What a Nanobody Needs Against a Chagasin-Domain Protein

The target is the proteinase inhibitor I42 chagasin domain-containing protein from Acidobacteriaceae, and the sequence below may be one domain of it.
Target: MSETQLPDHVDLQVNEEVSIVLPSVGLSGYVWQLQQSGNSGVAEAALRREKIEGAGIGRAAPEKLVIHAAAPGKLTLNLALRRPWEHDSAPLQSHTLEIDVT
Starting nanobody, numbered sequentially along the chain: QVQLVETGGGSVQAGDSLTLSCAASERISDDYVVGWYRQVPGKEREPVAALLWEYGYTNYADSVEGRFTISRDNAKNTMYLRMSSLKPEDTAVYYCAALDLDKPNWEFSYWGQGTQVTVSS

Co-folded model of the target and the binder:
Amino acid sequence: MSETQLPDHVDLQVNEEVSIVLPSVGLSGYVWQLQQSGNSGVAEAALRREKIEGAGIGRAAPEKLVIHAAAPGKLTLNLALRRPWEHDSAPLQSHTLEIDVT
Amino acid sequence: QVQLVETGGGSVQAGDSLTLSCAASERISDDYVVGWYRQVPGKEREPVAALLWEYGYTNYADSVEGRFTISRDNAKNTMYLRMSSLKPEDTAVYYCAALDLDKPNWEFSYWGQGTQVTVSS
Repeated sequence: MSETQLPDHVDLQVNEEVSIVLPSVGLSGYVWQLQQSGNSGVAEAALRREKIEGAGIGRAAPEKLVIHAAAPGKLTLNLALRRPWEHDSAPLQSHTLEIDVT
Repeated sequence: QVQLVETGGGSVQAGDSLTLSCAASERISDDYVVGWYRQVPGKEREPVAALLWEYGYTNYADSVEGRFTISRDNAKNTMYLRMSSLKPEDTAVYYCAALDLDKPNWEFSYWGQGTQVTVSS
């Protein structure tokens, strides 16, 4: 199966909402960190995490990036995959996503 | 503002078990990481175990995996570190800590006062 890659660009119309499933690495404790650059009035972005129950699955929490377009404009999101408790860790993965709202 | 209080430290012998508790002054939200660090005098604090509060993820340092278990009780706003098969090298001050994943700078913002664990041979 091909791995899903994050898009580099997302085009949205005002009031449109999209959810993007974030890739997981099967390593315990890695979570995505989200930062926004640019005009935050253009879109609202947040990460959602699902609970994982039961022993034996061994997966990282599924995470989705939810983006709601609020006003025309451009916004840059920066995403980094890291363990929050590792004080000086470099990200395992990083990604930049450009959002264009019309 | 969250305050954290550790209890349960003490002196034990190698091979013994001990459980630490960390009580939070208010409800821990879904997007907090809570965990245990330990510090030997003259060394930097090192991570021991971590828990992504509501989601149940756990992570352990290699040196304690299989011997220590982190858990939580949401109703009591309390997390626990069950330490079994203790060794003299586990001797340290143990701190609980919490970090809000929604902050742009992921630093542990809340720390307890520490509780001493001493393991004799």
Every structure and every ranking described here is computed by a model; none has been measured in a laboratory.

What happens when the starting design, which is the best design so far, takes two mutations at once: asparagine 59 to alanine in CDR2 and leucine 99 to methionine in CDR3?

Result: The design ranks level with the starting design, which therefore stays the best design so far. In the starting design, the binder's Asn59 lies against the target's Trp85, and its Leu99 touches the target's Pro84. The model does not place either new side chain reliably, so their contacts cannot be read. Both old contacts are modest, which may be why trimming one residue and exchanging the other for a similarly greasy one changes so little.

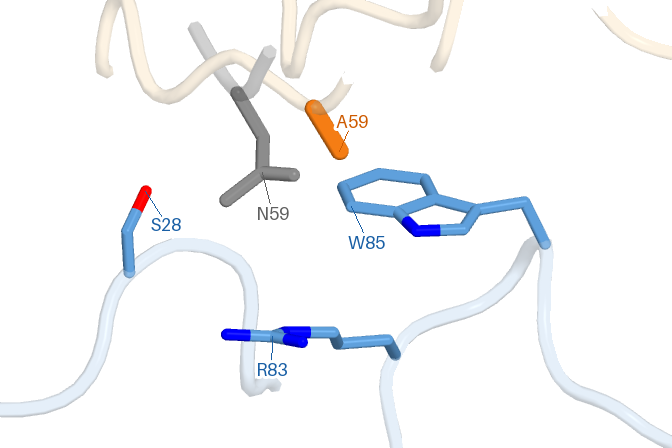
Asparagine 59 to alanine, with the old side chain in gray, the new one in orange and the target's Ser28, Arg83 and Trp85 in blue. Dashes in these pictures mark polar contacts in a single prediction; only those that persist from model to model count as bonds in the text.

How does the best design so far respond to alanine 50 to glycine in CDR2 together with leucine 99 to lysine in CDR3?

Result: This design ranks lower, and neither mutation is kept. Before the change, the binder's Ala50 sits against the target's Trp85 and its Leu99 against the target's Pro84. Afterwards neither position has a dependable modelled contact. A likely reason is that glycine gives up the small nonpolar side chain facing the tryptophan, while lysine sets a charge beside a proline that cannot pair with it. The two effects cannot be separated here.

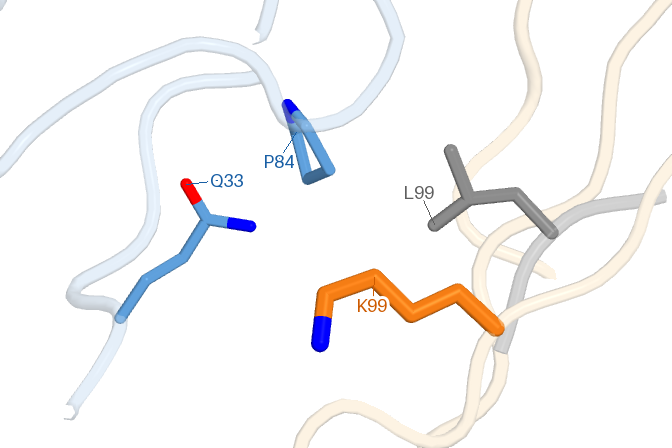
Leucine 99 to lysine, drawn with the target's Gln33 and Pro84.

Does the interface hold if threonine 58 in CDR2 becomes alanine and tryptophan 106 in CDR3 becomes tyrosine?

Result: The modelled interface deteriorates, and the best design so far is unchanged. Thr58 reaches the target's Ser28 through a hydrogen bond from its own backbone, which alanine could in principle still make. Trp106 covers much more: the target's Val31, Trp32, Gln33, Arg82 and Pro84. Tyrosine is aromatic too, but smaller, so it probably covers less of that patch. The new contacts are not modelled with confidence, and the pairing leaves the blame unassigned.

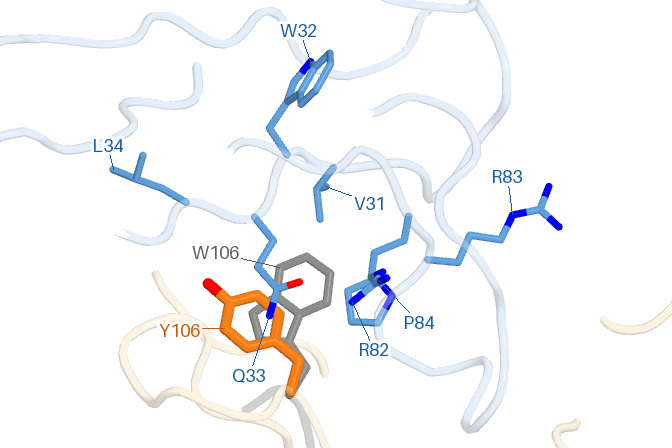
Tryptophan 106 to tyrosine, laid onto the earlier design's pose, with the target's Val31, Trp32, Gln33, Arg82 and Pro84 among the residues drawn.

What if three CDR2 positions change together: glutamate 54 to tyrosine, tyrosine 57 to histidine and threonine 58 to asparagine?

Result: By the score this design is neither superior nor inferior, so the best design so far carries on without these mutations. Glu54 forms a salt bridge with the target's Lys51, Tyr57 spreads over the target's Ile52, Arg59, Ala60 and Ala61, and Thr58 makes its backbone hydrogen bond to Ser28. Tyrosine 54 cannot keep the salt bridge, since it carries no negative charge. Why the ranking holds regardless is not explained by the contacts, because the new side chains have no trustworthy placement.

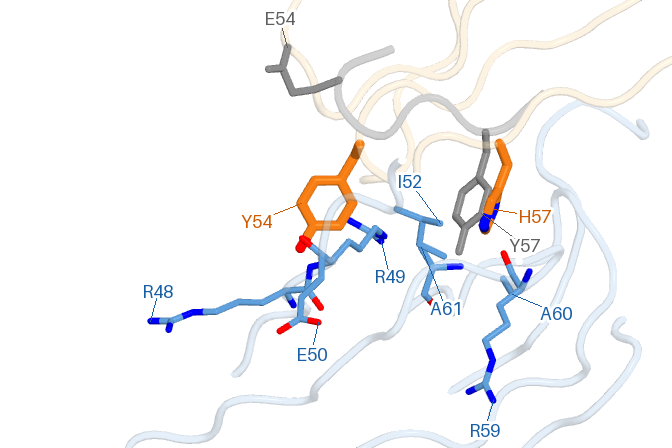
Tyrosine 57 to histidine and glutamate 54 to tyrosine, laid onto the earlier design's pose, near the target's Arg49, Glu50, Ile52, Arg59, Ala60 and Ala61.

And tyrosine 55 to valine in CDR2, combined with leucine 101 to tyrosine in CDR3?

Result: The design is inferior by the score, and both mutations are dropped. The binder's Tyr55 lies along the target's Arg49, Glu50 and Lys51, whereas Leu101 touches the target's Pro84. Neither replacement settles into a clear modelled position. One possible reading is that tyrosine is too bulky for the place leucine 101 occupies, but valine 55 changes at the same time and may share the cost.

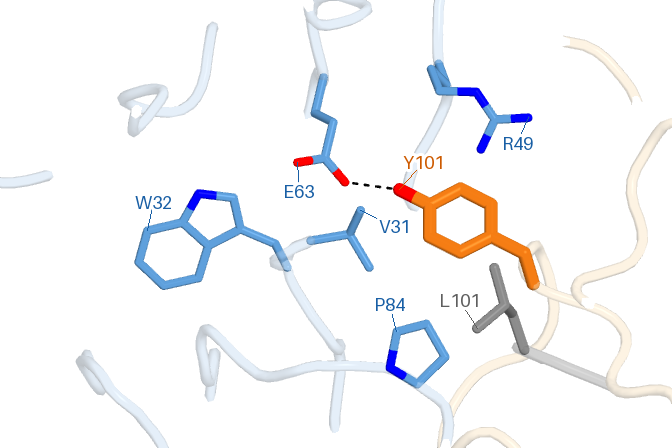
Leucine 101 to tyrosine, with the target's Val31, Trp32, Arg49, Glu63 and Pro84.

How does the best design so far fare with leucine 52 to alanine in CDR2 and tryptophan 106 to tyrosine in CDR3?

Result: It ranks lower, so the parent design is retained. Leu52 only grazes the target's Val31 and Arg49 at this stage, while Trp106 covers the broad patch from Val31 to Gln33, plus Arg82 and Pro84. The new side chains cannot be located with confidence. Both replacements are smaller than the originals, so a loss of covered surface is a reasonable inference, though the share belonging to each stays unknown.

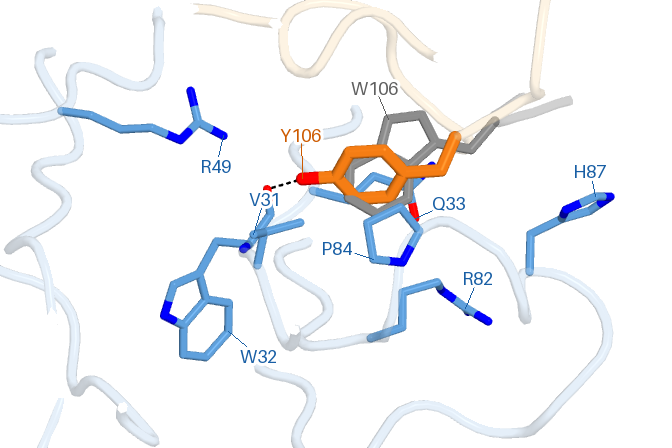
Tryptophan 106 to tyrosine, with the target's Val31, Trp32, Gln33, Arg49, Arg82, Pro84 and His87.

What does the model make of tyrosine 55 to leucine in CDR2 with aspartate 102 to asparagine in CDR3?

Result: The modelled interface improves, and this becomes the best design so far, carrying Leu55 and Asn102 forward. The whole pose shifts. Tyr55 had rested on the target's Arg49, Glu50 and Lys51; Leu55 merely brushes Gly58. Asp102 had no steady contact, and Asn102 now skims Arg49. Elsewhere, the binder's Tyr57 leaves the target's Ile52 and Ala61 for Ser28 and Gly29, and its side chain hydrogen-bonds to the backbone of Gly58. Tyr37 loses its hydrogen bond to the backbone of Trp85. These trades do not clearly explain the gain, and neither mutation can be credited alone.

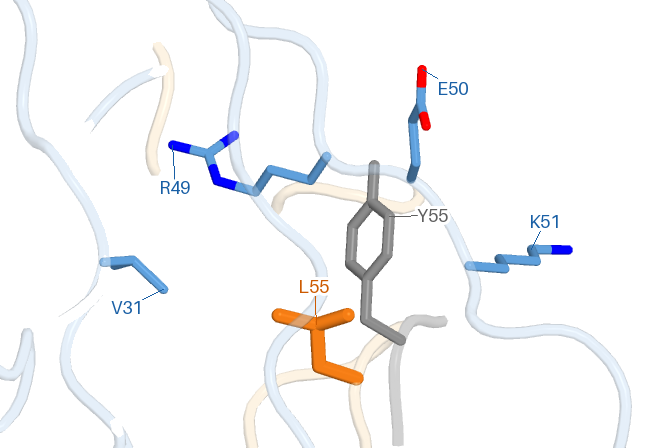
Tyrosine 55 to leucine, with the target's Val31, Arg49, Glu50 and Lys51.

Can this new best design so far accept leucine 52 to isoleucine and tyrosine 57 to asparagine in CDR2, with leucine 101 to phenylalanine in CDR3?

Result: It ranks far lower, and all three mutations are left behind. In the parent, Leu52 lightly meets the target's Val31 and Trp85, Tyr57 holds Ser28, Gly29 and Gly58, and Leu101 rests on Val31, Arg49 and Pro84. None of the replacements is placed reliably. Phenylalanine may be too large for the Leu101 site, but with three changes at once that is only a suspicion. Isoleucine 52 in particular is not shown to be at fault.

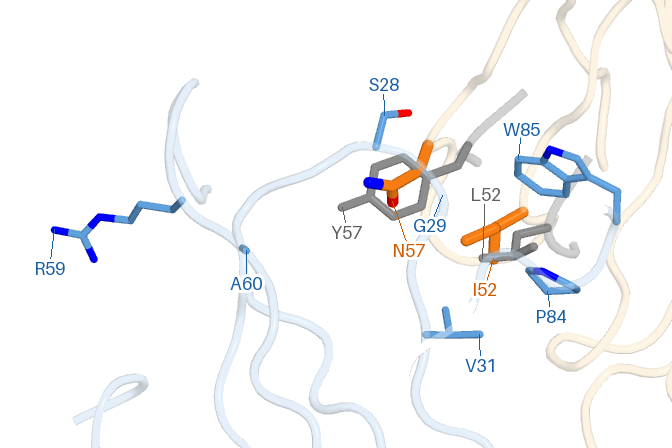
Tyrosine 57 to asparagine and leucine 52 to isoleucine, with the target's Ser28, Gly29, Val31, Pro84 and Trp85 among the residues drawn.

What follows from tyrosine 57 to serine in CDR2 alongside leucine 99 to methionine in CDR3?

Result: This design ranks higher and becomes the best design so far, so Ser57 and Met99 are carried forward. Tyr57 had touched the target's Ser28, Gly29 and Gly58, with a side-chain hydrogen bond to the backbone of Gly58. Ser57 instead hydrogen-bonds to Ser28 and to the backbone of Gly29. Met99 gains contact with Pro84, where Leu99 had none that was steady, and the binder's Leu52 now also rests on Gly29 and Val31. A small hydroxyl group plausibly suits this polar stretch of the target, although the credit is shared between two mutations.

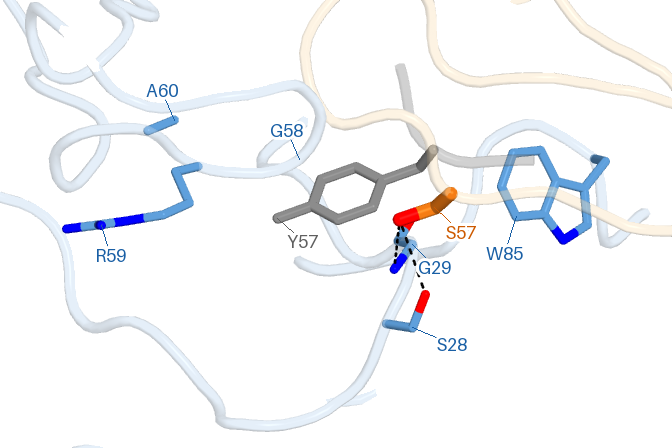
Tyrosine 57 to serine, with the target's Ser28, Gly29, Gly58, Arg59, Ala60 and Trp85.

Do two glycines fit, with glutamate 54 changed to glycine in CDR2 and leucine 101 to glycine in CDR3?

Result: The modelled interface deteriorates badly, and the best design so far stands. Glu54 lies beside the target's Lys51, and Leu101 rests on the target's Val31, Arg49 and Pro84. Glycine has no side chain to offer at either place, which probably accounts for the fall. How much each position contributes is unresolved.

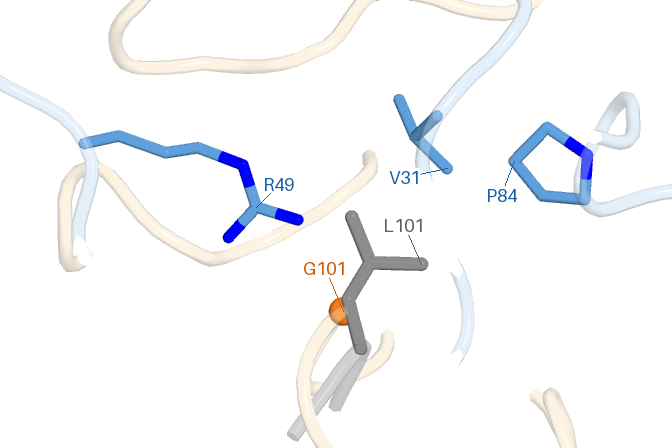
Leucine 101 to glycine, with the target's Val31, Arg49 and Pro84.

What if leucine 55 in CDR2 goes back to tyrosine while tryptophan 106 in CDR3 becomes phenylalanine?

Result: By the score the design is far inferior, and neither mutation is adopted. Leu55 now sits against the target's Ala60, and Trp106 still spans Val31, Trp32, Gln33, Arg82 and Pro84. The replacements have no dependable position in the model. Phenylalanine keeps an aromatic ring but is smaller than tryptophan, so it likely covers less of the patch; the return of tyrosine 55 may also hurt.

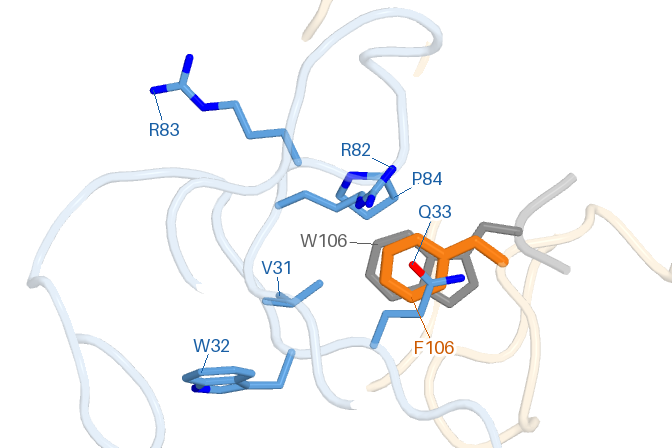
Tryptophan 106 to phenylalanine, with the target's Val31, Trp32, Gln33, Arg82, Arg83 and Pro84.

How does valine 33 to methionine in CDR1 perform together with tryptophan 106 to phenylalanine in CDR3?

Result: The design ranks far lower, leaving the best design so far as it was. Val33 touches the target's Pro84, which Trp106 also covers along with four neighbors. Methionine is longer than valine and phenylalanine smaller than tryptophan, so both sizes change around the same proline. That may disturb the fit, but the model gives no clear view of the new contacts.

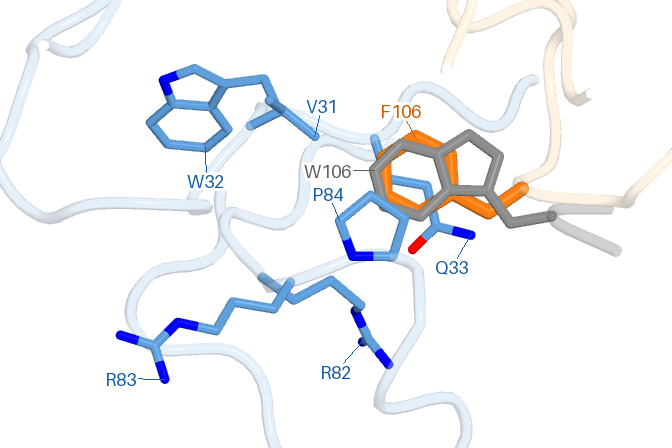
Tryptophan 106 to phenylalanine in the design that also carries methionine 33, with the target's Val31, Trp32, Gln33, Arg82, Arg83 and Pro84.

What comes of leucine 51 to asparagine and glycine 56 to alanine in CDR2, plus tryptophan 106 to histidine in CDR3?

Result: The modelled interface deteriorates greatly, and none of the three mutations is kept. Leu51 has only a light touch on the target's Trp85, and Gly56 a similarly light one on the target's Ile57. Trp106 has by far the largest contact area of the three, and histidine is both smaller and more polar. That makes it the likeliest source of the loss, though the trial does not isolate it.

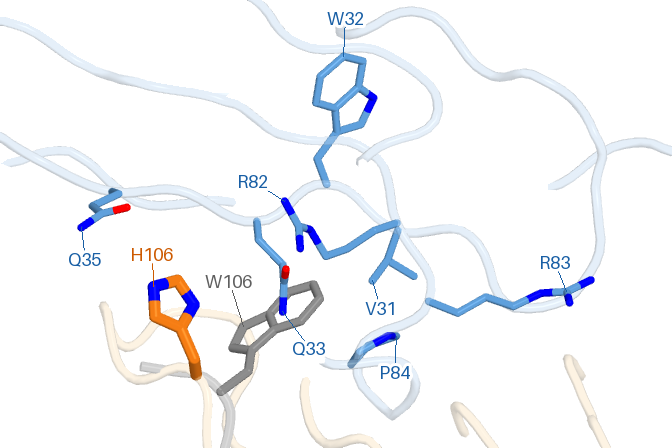
Tryptophan 106 to histidine, with the target's Val31, Trp32, Gln33, Gln35, Arg82, Arg83 and Pro84.

Does the best design so far tolerate aspartate 31 to glycine in CDR1 with leucine 101 to glutamate in CDR3?

Result: No; it ranks far lower, and the parent remains. Asp31 forms a salt bridge with the target's Arg49, which glycine cannot make. Leu101 rests on Val31, Arg49 and Pro84, and glutamate would put a charge among contacts that are partly nonpolar. Either change could plausibly be costly, and the new side chains are not confidently placed.

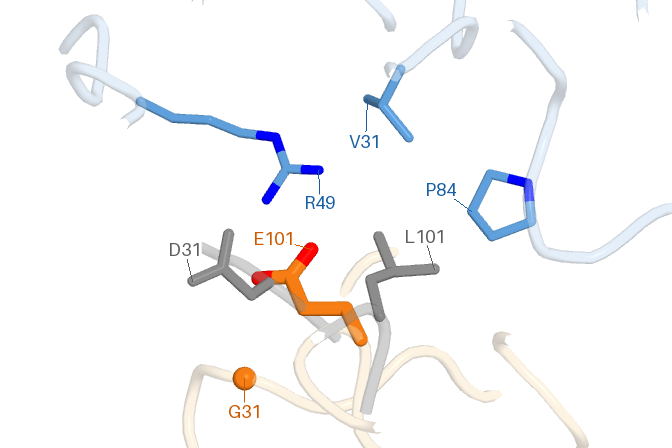
Leucine 101 to glutamate and aspartate 31 to glycine, with the target's Val31, Arg49 and Pro84.

What about aspartate 31 to asparagine in CDR1, with alanine 50 to leucine and leucine 52 to asparagine in CDR2?

Result: This design is far inferior by the score, and its mutations go no further. Asp31 loses the negative charge that pairs with the target's Arg49. Ala50 had rested on Trp85, and Leu52 on Gly29, Val31 and Trp85. Asparagine 52 is more polar than the leucine it replaces, a probable mismatch with Val31 and Trp85, yet the three effects remain tangled.

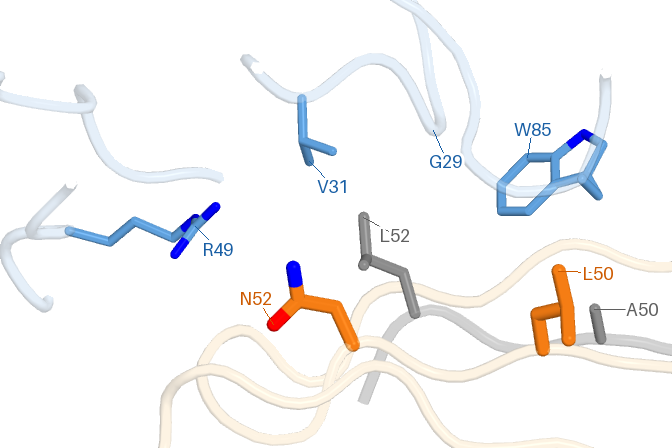
Leucine 52 to asparagine and alanine 50 to leucine, with the target's Gly29, Val31, Arg49 and Trp85.

How do two large aromatics do, with leucine 51 to phenylalanine in CDR2 and leucine 101 to tryptophan in CDR3?

Result: The design ranks far lower, so both leucines stay. Leu51 barely meets the target's Trp85, while Leu101 is in firmer contact with Val31, Arg49 and Pro84. The model finds no reliable arrangement for the new rings. Too much bulk is the simplest inference, without saying which ring matters more.

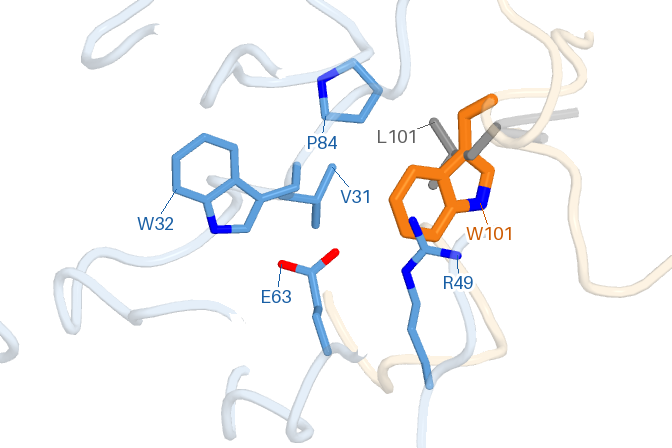
Leucine 101 to tryptophan, with the target's Val31, Trp32, Arg49, Glu63 and Pro84.

Is leucine 55 to methionine in CDR2 acceptable when leucine 101 in CDR3 becomes aspartate?

Result: The modelled interface deteriorates sharply, and the best design so far is unchanged. Leu55 rests on the target's Ala60, and methionine is a fairly similar nonpolar side chain. Aspartate is the greater departure, placing a charge where Leu101 touches Val31 and Pro84 as well as Arg49. It is the likelier cause, but not a proven one.

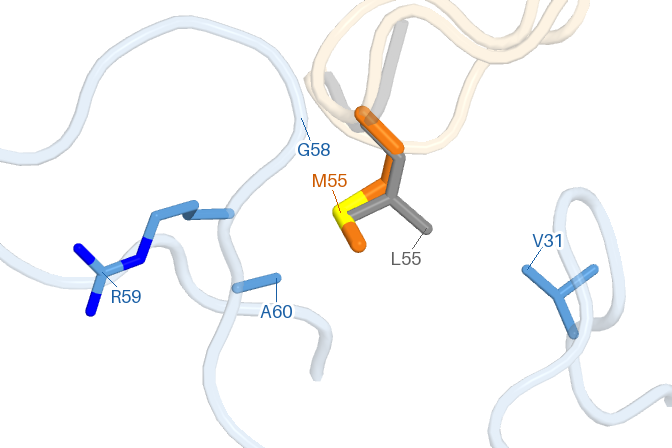
Leucine 55 to methionine, laid onto the earlier design's pose, with the target's Val31, Gly58, Arg59 and Ala60.

What if valine 33 in CDR1 and glycine 56 in CDR2 both become tyrosine, and leucine 101 in CDR3 becomes phenylalanine?

Result: It ranks far lower, and all three mutations are discarded. Val33 touches the target's Pro84, Gly56 grazes Ile57, and Leu101 rests on Val31, Arg49 and Pro84. Every replacement is much larger than the residue it displaces, so crowding is a fair guess. No single one can be blamed.

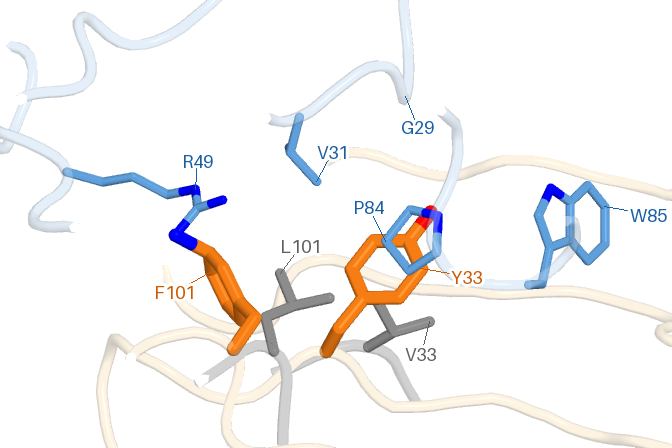
Leucine 101 to phenylalanine and valine 33 to tyrosine, with the target's Gly29, Val31, Arg49, Pro84 and Trp85.

And how does the best design so far respond to aspartate 31 to leucine in CDR1, with leucine 52 to isoleucine and glutamate 54 to aspartate in CDR2?

Result: The design ranks far higher and becomes the best design so far, keeping all three mutations. Asp31 gives up its salt bridge with the target's Arg49, and Leu31 rests on Leu47, Arg48 and Glu63 instead. Asp54 now forms a salt bridge with Arg49, where Glu54 had only lain against Lys51. Ile52 keeps Gly29, Val31 and Trp85 and adds Pro84. Asn102 gains contact with Leu47 and a side-chain hydrogen bond to its backbone, and Pro104 reaches Gln35. In exchange, Ala50 loses Trp85, Met99 loses Pro84 and Leu101 loses Arg49. Plausibly, the charge pair moves to position 54 and frees position 31 for a nonpolar contact, but the three mutations are not tested apart.

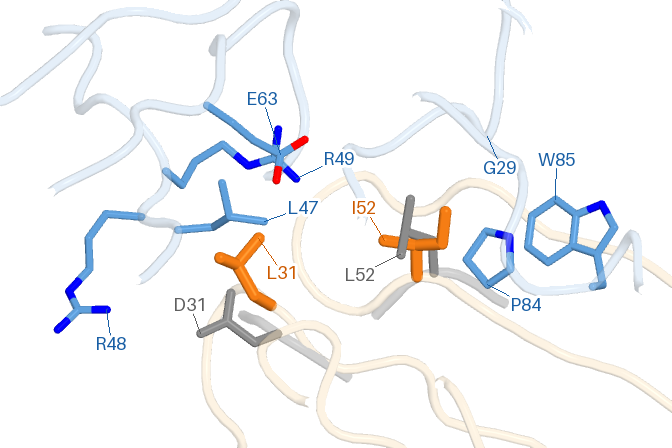
Leucine 52 to isoleucine and aspartate 31 to leucine, with the target's Gly29, Leu47, Arg48, Arg49, Glu63, Pro84 and Trp85.

Which design is the best overall? It is this one, with Leu31, Ile52, Asp54, Leu55, Ser57, Met99 and Asn102 in place of the starting residues. It ranks far above the starting design, and the model is moderately confident in its interface.
Final nanobody: QVQLVETGGGSVQAGDSLTLSCAASERISDLYVVGWYRQVPGKEREPVAALIWDLGSTNYADSVEGRFTISRDNAKNTMYLRMSSLKPEDTAVYYCAAMDLNKPNWEFSYWGQGTQVTVSS

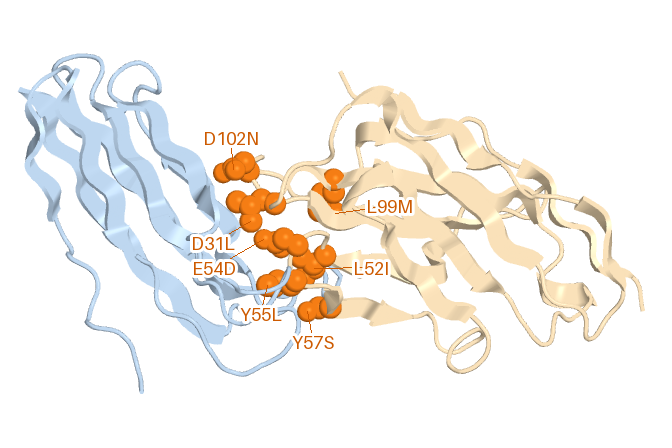
The whole final complex, with the target in pale blue, the binder in pale orange and the side chains that differ from the start as orange spheres.

What, then, does this target want from a binder? The predictions favor a large aromatic at position 106, where tryptophan covers Val31, Trp32, Gln33, Arg82 and Pro84; every design with tyrosine, phenylalanine or histidine there ranks lower, though always with another mutation present. They favor leucine at 101, against Val31 and Pro84. Glycine, acids and larger aromatics all appear there in losing designs, again never alone. Small valine at 33 also looks worth keeping beside Pro84.

In CDR2, a nonpolar side chain at 52 suits Gly29, Val31, Pro84 and Trp85. Isoleucine appears in both a far lower and a far higher ranking design, so its value seems to depend on its companions. Serine at 57 suits the polar stretch at Ser28 and Gly29, and leucine at 55 is kept in the best design. The target's Arg49 calls for a negative partner, and aspartate 54 can supply it. Position 31 can then be leucine, near Leu47, while glycine or asparagine there coincides with large losses when glutamate remains at 54. Asparagine at 102 adds a hydrogen bond to the backbone of Leu47.

What the predictions advise against is shrinking tryptophan 106, putting charge or bulk at 101, and giving up the charge pair with Arg49 without a replacement. Positions 59 and 99 look more forgiving, although lysine at 99 appears in a design that ranks lower. Because the mutations always come in groups, each of these lessons is a lead to test singly.